# Antibody edits against ribosomal protein bS18

This site posed a mixed chemical problem: aromatic and aliphatic side chains that a binder could bury lay beside an acidic patch and a basic helix, each needing different polar partners. The target was small ribosomal subunit protein bS18 from a Candidatus Levybacteria bacterium, possibly just one domain of it. All structures and changes in binding were computed, and none was checked by experiment.

Target sequence: MKKKQFKRPARKISVPKECYFCKEEKEPWYSDVASLQKFVTDRGKIVGRLRNGLCARHQRRLTFAIKHARIIALMPYTQRD

Starting antibody Fv: VH: EVQLVESGGGLVQPKGSLKLSCAASGFKFSSNHMNWVRQAPGKGLEWVARIDSKSNNYVTYYADSVKDRFTISRDDSQSMLYLQMNNLKTEDTAMYYCVRPPFEYWGQGTSVTVSS VL: DIQMTQSPASLSASVGETVTITCRASGNIYNLLAWFQQKQGKSPQLLVYNAFMDIDGVPSRFSGSGSGTQYSLKINSLQPEDFGSYYCQHQGLLSHTFGGGTKLEIK

Predicted complex (target, then binder):
């Protein structure tokens, strides 16, 4: 038996209990790249609300902040494999 | 509740110096970029300076009208923002506000009068 | 540096009218634009940011629009409490430049 990777185990979904921006008492901001990067995948995709624990208000503001950061080249667009 | 309380204003002669302070509470000060905005009597709003958070290496930005005369600084351990104003001119007479993006919360401001 | 040209400088209108205030940028600002209301003797109040993003507690009769270099604030069905000064602001990476302001007077 030379290969051991037949299928990956199911990944446990870990969702934060509280919205990060509510907890930190701050707003998503396009030039705060450190905060925005917490909510993109390794391929640069924006993590969806059900997986990131953000409230609807902050998810919408985060999405616009990431889009603005991409437009002015502070953050990359999504990558293809 | 977010609170921003400006202080340190007063009457000062031209070419004098003054240091403004802003006490912040109700939010994580160290993770926010911070700004000074001013308004001369009967005039419009004018952005003065910004200092970025620690994660952006505290980079500073200035309006051309105050560059080389004003210095913005911060003390994250005390949640304080500062504006050191040197070589003051009558044109610097204004109400000074501290504010953070997206500029939703404003204090009462502190008044600076530069007059002989 | 981006220059912001706001017009008109002053405006008179009656209660119930709809007015539009405009702001022109000297270059593309990518919807990084806010609108503020300031009543006499008070601190400014944020009405809109990102050109059109709603702010909790701001009446829905205030709306922002525009793209590129041209932006507008529309106030539908003016109320007596809407008179005051209005400012646009470019919330840019290097500076946060305000427009010159518009004084709105109710007839």
């Amino acid at each position: 038996m030379k290969k051991k990777q037949f299928k990956r185990p199911a990944r446990k979904i870990s969702v934060p209990k509280e919205c990060y921006f509510c907890k930190e008492e701050k707003e998503p901001w396009y030039s705060d790249v450190a905060s925005l990067q917490k909510f993109v995948t390794d391929r640069g995709k924006i993590v969806g609300r059900l997986r990131n624990g953000l409230c609807a208000r902050h998810q919408r503001r985060l999405t616009f902040a990431i889009k603005h950061a991409r437009i002015i080249a502070l953050m990359p667009y999504t990558q293809r494999d | 509740e977010v609170q921003l309380v400006e202080s340190g204003g007063g009457l000062v002669q031209p070419k004098g110096s003054l240091k403004l302070s802003c006490a912040a509470s109700g939010f994580k000060f160290s993770s926010n970029h911070m700004n000074w905005v001013r308004q001369a009597p009967g005039k419009g709003l004018e952005w003065v300076a910004r200092i970025d958070s620690k994660s952006n290496n505290y980079v500073t930005y200035y309006a051309d009208s105050v560059k080389d005369r004003f210095t913005i600084s911060r003390d994250d351990s005390q949640s304080m923002l500062y504006l050191q104003m040197n070589n003051l001119k009558t044109e610097d007479t204004a109400m000074y506000y501290c504010v953070r993006p997206p500029f939703e919360y404003w204090g009462q401001g502190t008044s600076v009068t530069v007059s002989s | 540096d981006i220059q912001m040209t706001q017009s008109p400088a002053s405006l008179s209108a009656s209660v119930g009218e709809t007015v539009t205030i405009t702001c022109r940028a000297s270059g593309n600002i990518y919807n990084l634009l806010a609108w503020f209301q300031q009543k006499q003797g008070k601190s400014p109040q944020l009405l809109v940011y990102n050109a059109f993003m709603d702010i909790d507690g701001v009446p829905s009769r205030f709306s922002g629009s525009g793209s590129g270099t041209q932006y507008s604030l529309k106030i539908n069905s003016l109320q007596p409490e809407d008179f005051g000064s209005y400012y646009c602001q470019h919330q840019g990476l290097l500076s946060h430049t305000f427009g010159g302001g518009t004084k709105l007077e109710i007839k």

HC and LC denote the antibody's heavy and light chains, numbered sequentially along each. Every variant was compared with the template, the best design up to that point.

## HC F to R at position 27 and P to D at position 102; LC L to A at position 93

Predicted affinity fell, and no reliable pose emerged. In the template, LC L93 in CDR-L3 lay against target Y30, I72 and L74, a patch alanine would struggle to cover. HC P102 in CDR-H3 touched target E27 and W29, where aspartate could meet repulsion. HC F27 only grazed target E25.

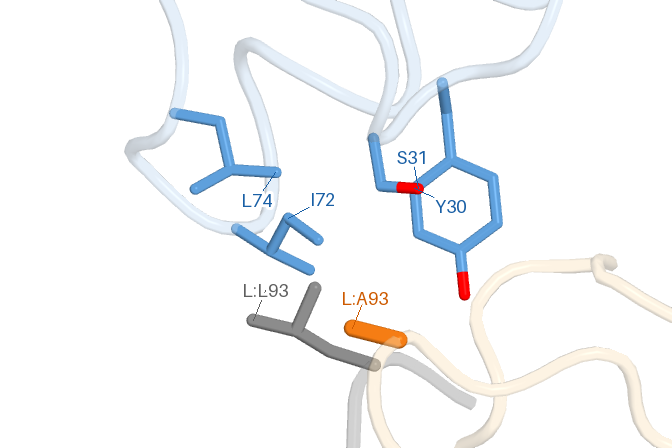
LC L to A at position 93 near target Y30, I72 and L74, with the old side chain gray, the new one orange and the target blue. In every panel, a dashed line is a polar contact in that particular model; the description keeps to bonds found in a majority of the models.

## HC K to R at position 28; LC N to L at position 50, D to Q at position 56 and L to W at position 93

This variant was expected to be a weaker binder, and its placement was uncertain. HC K28 and LC D56 had formed salt bridges with target E24 and R57; arginine preserved the charge, but glutamine did not. LC N50 had touched target H68. Tryptophan may have crowded the LC L93 patch.

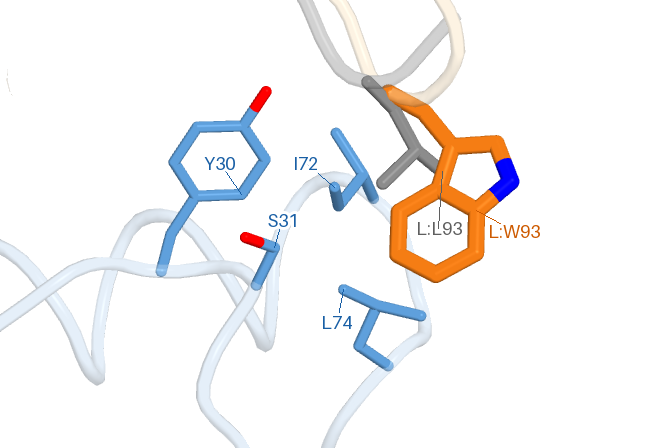
LC L to W at position 93 beside target Y30, I72 and L74.

## HC S to E at position 31; LC L to Y at position 32 and N to T at position 50

Predicted affinity dropped sharply, leaving no trustworthy pose. LC L32 in CDR-L1 had rested against target Y30 and H68, perhaps with too little room for tyrosine, and LC N50 shared the H68 contact. The HC edit added negative charge near target K26 and D32.

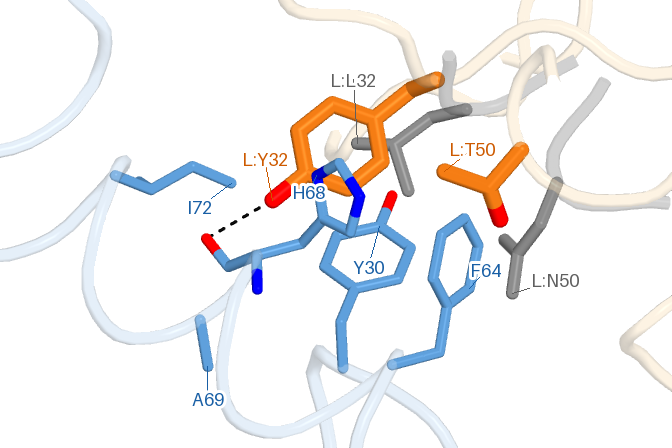
LC L to Y at position 32 and N to T at position 50 near target Y30, F64 and H68.

## LC L to F at position 32 and D to Q at position 56

The pair was predicted to be harmful, and the complex could not be modelled confidently. A rigid ring again replaced the leucine beside target Y30 and H68, while the charge pairing with target R57 was removed. Either could have contributed.

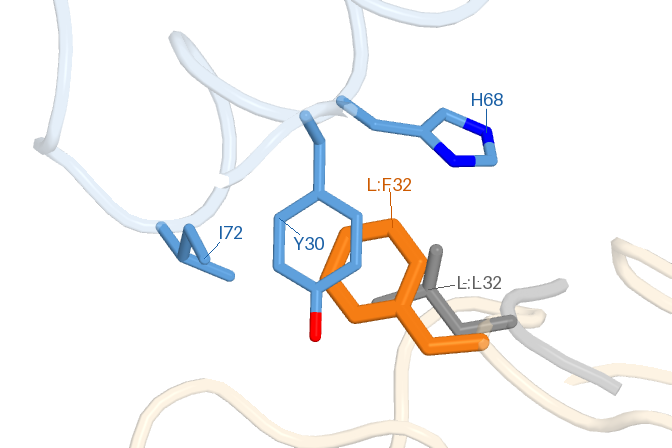
LC L to F at position 32 beside target Y30, H68 and I72.

## HC S to A at position 55 and P to I at position 102; LC Y to N at position 30

Predicted affinity rose, and this variant became the template. HC I102 kept proline's contact with target W29 but left E27. LC N30 preserved the backbone hydrogen bond to target H68 and the contact with I71, while HC A55 stayed peripheral. New hydrogen bonds joined HC S31, N32 and N56 to target E24, the E25 backbone and D32, respectively, suggesting that the loops had settled differently.

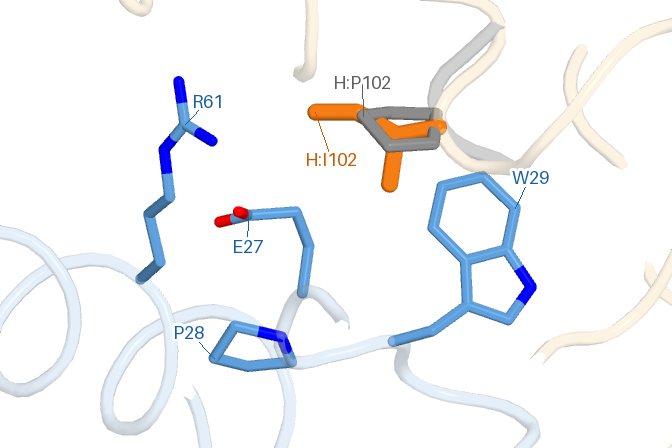
HC P to I at position 102 near target E27, W29 and R61.

## LC L to A at position 32, G to K at position 92 and L to A at position 93

The result was a large predicted loss, without a dependable pose. Both leucines had covered target Y30, so the alanines probably left it exposed. Lysine also added bulk where the backbone of LC G92 had hydrogen-bonded to that residue.

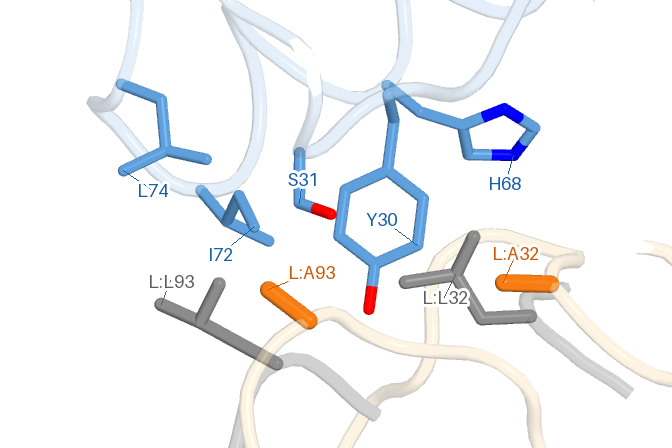
LC L to A at positions 32 and 93, laid onto the template's pose, near target Y30, H68, I72 and L74.

## HC H to L at position 33, D to E at position 52 and A to E at position 55; LC L to M at position 32

Predicted affinity was higher, and all four edits were carried forward. HC E52 in CDR-H2 hydrogen-bonded to target S31, plausibly by reaching farther than aspartate. HC L33 retained contact with target W29, and flexible LC M32 touched target H68 and I72 instead of Y30 and H68. HC K28 and N56 gained hydrogen bonds involving target E25 and A34, although HC E55 sat near the like charge of target D32.

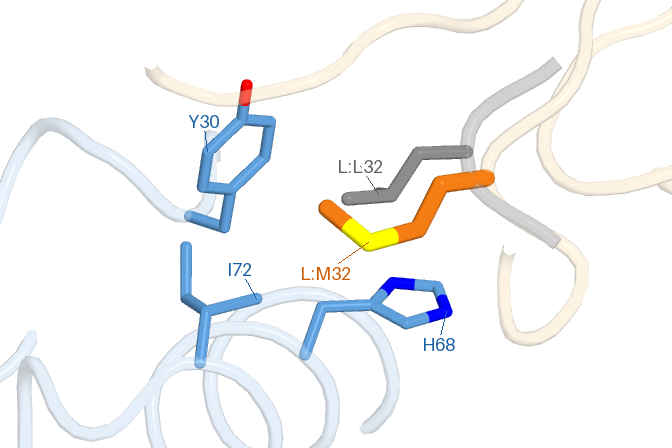
LC L to M at position 32 among target Y30, H68 and I72.

## HC G to A at position 26 and S to N at position 53

Predicted affinity was essentially unchanged, so the template stayed. Both positions lay at the rim: HC A26 brushed target E25 as glycine had, and HC N53 just reached target K26 and D32. A new backbone hydrogen bond from HC S31 to target K26 brought no evident benefit.

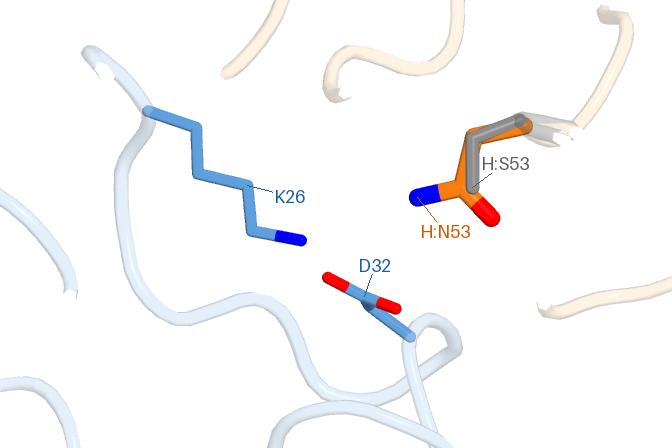
HC S to N at position 53 near target K26 and D32.

## HC E to S at position 55; LC I to V at position 55 and Q to M at position 91

Predicted affinity was lower, even though serine removed the like charge near target D32. LC M91 kept glutamine's contacts with target W29 and Y30, while LC V55 lost a faint touch on target R61. The loss of two other contacts, HC N56 with the target A34 backbone and LC M32 with target I72, may have mattered more.

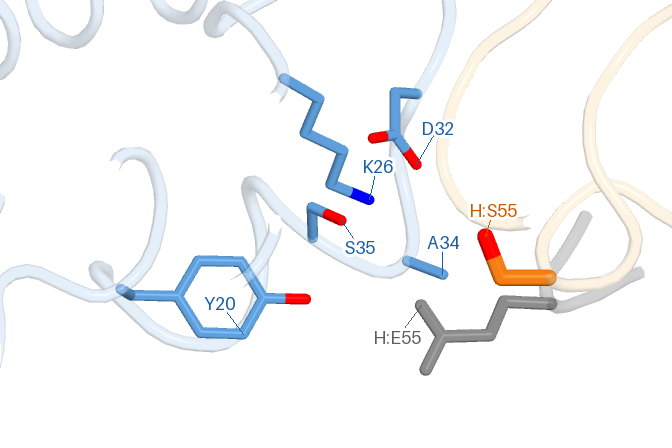
HC E to S at position 55 near target K26, D32 and A34.

## HC N to Y at position 32 and E to A at position 55

This variant was expected to be a much weaker binder and had no credible pose. HC N32 in CDR-H1 had hydrogen-bonded to the target E25 backbone and leaned on K26, a fit tyrosine probably could not reproduce. An earlier template had accommodated HC A55, making tyrosine the likelier cause.

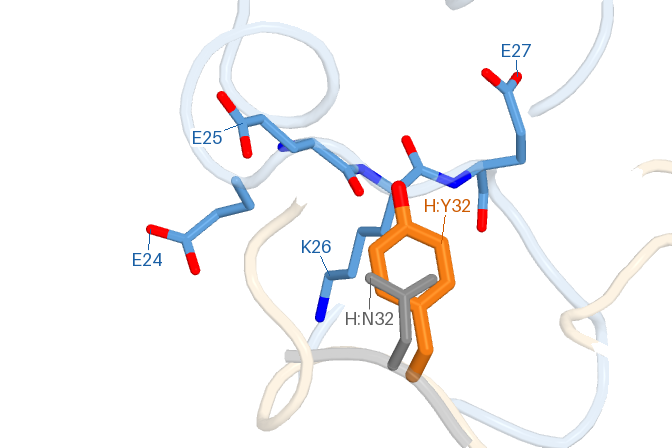
HC N to Y at position 32, laid onto the template's pose, beside target E24, E25 and K26.

## HC F to R at position 27 and I to Y at position 102; LC Y to W at position 49

Predicted affinity fell, although HC R27 formed a salt bridge with target E25 and HC Y102 touched target E27 as well as W29. Framework residue LC W49 still lay against target R61 but lost tyrosine's hydrogen bond to it. HC K28 and N32 also lost their hydrogen bonds to target E25, so the new charge pair apparently came at a cost.

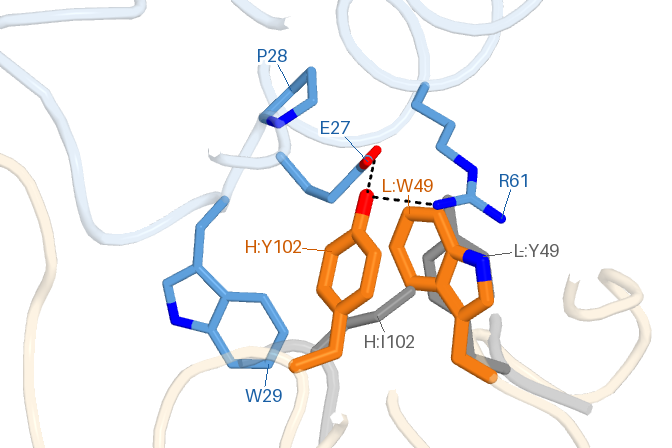
HC I to Y at position 102 and LC Y to W at position 49 near target E27, W29 and R61.

## HC E to D at position 104; LC H to E at position 96

These edits gave a predicted gain and entered the template. The shorter HC D104 withdrew from the like charge of target E27, giving up a salt bridge with target R61. LC E96 hydrogen-bonded to target Y30, which histidine had hardly reached. HC P101 and F103 also settled against target W29. Together these changes seem to have outweighed some lost LC packing.

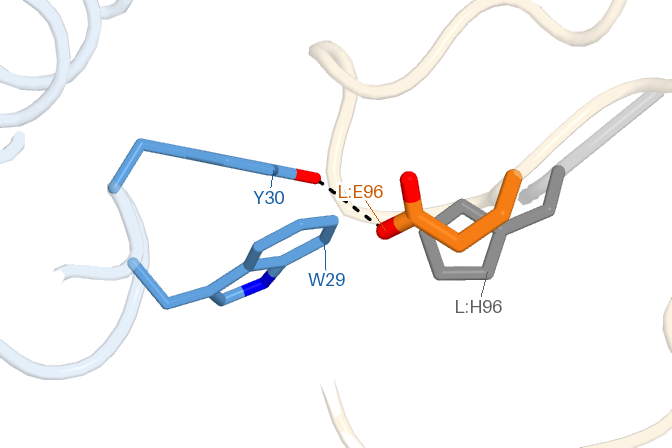
LC H to E at position 96 beside target W29 and Y30.

## HC F to L at position 27, L to F at position 33 and E to P at position 55

This combination was predicted to be harmful. HC L27 remained marginal and HC F33 kept the contact with target W29. HC P55 only skimmed target A34, whereas glutamate had also approached target K26 and K38, possibly favorably. HC K28 and N32 again lost their hydrogen bonds to target E25, despite new bonds forming elsewhere.

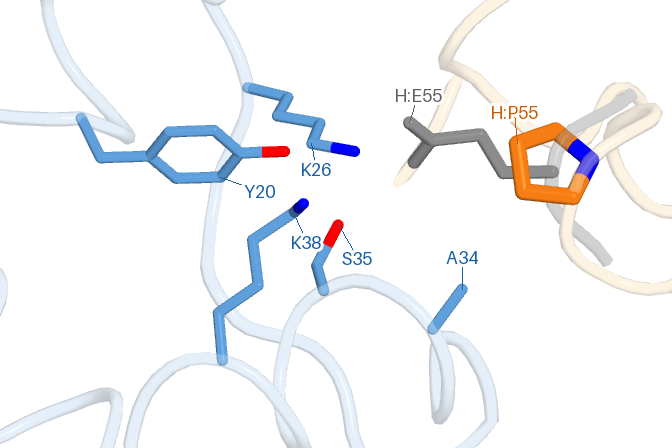
HC E to P at position 55 near target K26, A34 and K38.

## HC G to A at position 26, P to G at position 101 and F to H at position 103

The edits were predicted to be helpful and were kept. The contacts did not readily explain this, since HC positions 33, 101 and 103 all stopped packing against target W29, and HC A26 stayed peripheral. A more flexible CDR-H3 may have allowed the new contacts: LC M32 against target Y30, and hydrogen bonds from LC Y49 to target R61 and HC N56 to the target V33 backbone.

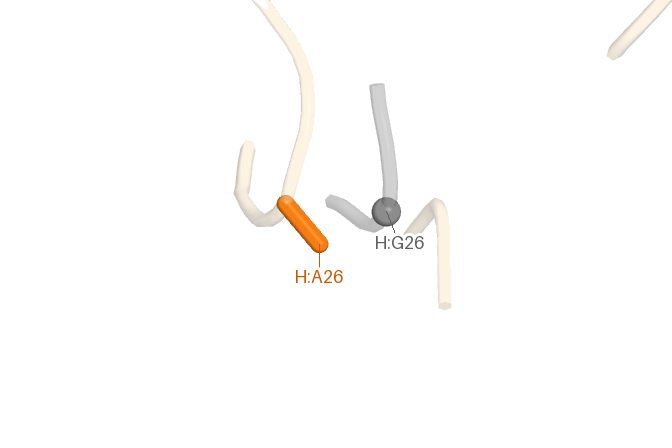
HC G to A at position 26, with no target residue close enough to be drawn.

## HC L to F at position 33; LC D to G at position 56

The pair was predicted to be harmless but no improvement, and was not kept. HC F33 packed against target W29, which leucine now scarcely touched, while LC G56 gave up the salt bridge with target R57. The two effects may have cancelled.

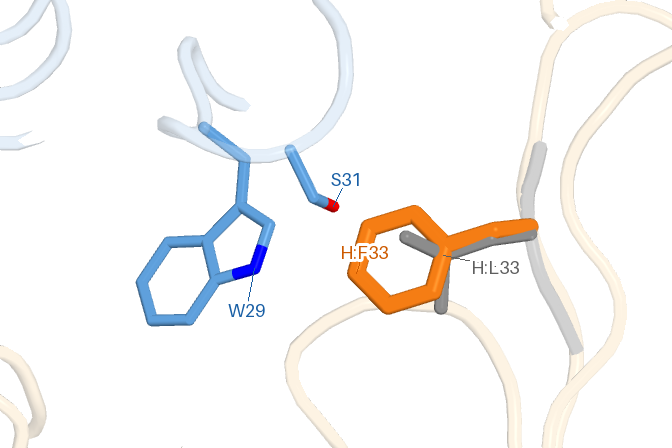
HC L to F at position 33 near target W29 and S31.

## The resulting design

The best design carried HC A26, L33, E52, E55, G101, I102, H103 and D104, with LC N30, M32 and E96. Its interface was modelled confidently, and its predicted affinity was far higher than at the start.

Final sequence: VH: EVQLVESGGGLVQPKGSLKLSCAASAFKFSSNLMNWVRQAPGKGLEWVARIESKENNYVTYYADSVKDRFTISRDDSQSMLYLQMNNLKTEDTAMYYCVRGIHDYWGQGTSVTVSS VL: DIQMTQSPASLSASVGETVTITCRASGNINNMLAWFQQKQGKSPQLLVYNAFMDIDGVPSRFSGSGSGTQYSLKINSLQPEDFGSYYCQHQGLLSETFGGGTKLEIK

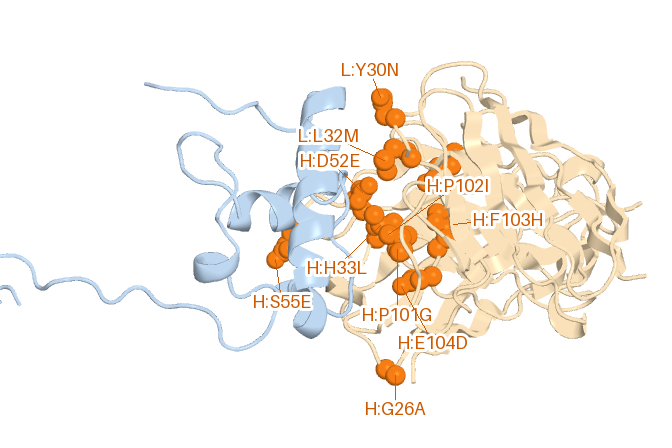
The whole final complex, with the target pale blue, the binder pale orange and side chains that differ from the start as orange spheres.

## What the target wanted from a binder

The predictions favored nonpolar cover around target W29 and Y30: isoleucine at HC 102, methionine at LC 32 and leucine at LC 93, with the backbone of LC 91 to 93 hydrogen-bonding to Y30. On the basic helix, LC Y49 and D54 engaged target R61, LC D54 and D56 paired with target R57, and LC F52 and M53 covered target F64. Around the acidic loops, the favored arrangement paired HC K28 with target E24 and used HC S31, E52 and N56 for hydrogen bonds.

The predictions argued against aromatic rings at position 32 of either chain, alanine or tryptophan at LC 93, and edits that disturbed hydrogen bonding to target E25. Because every variant combined edits, these preferences remained inferences.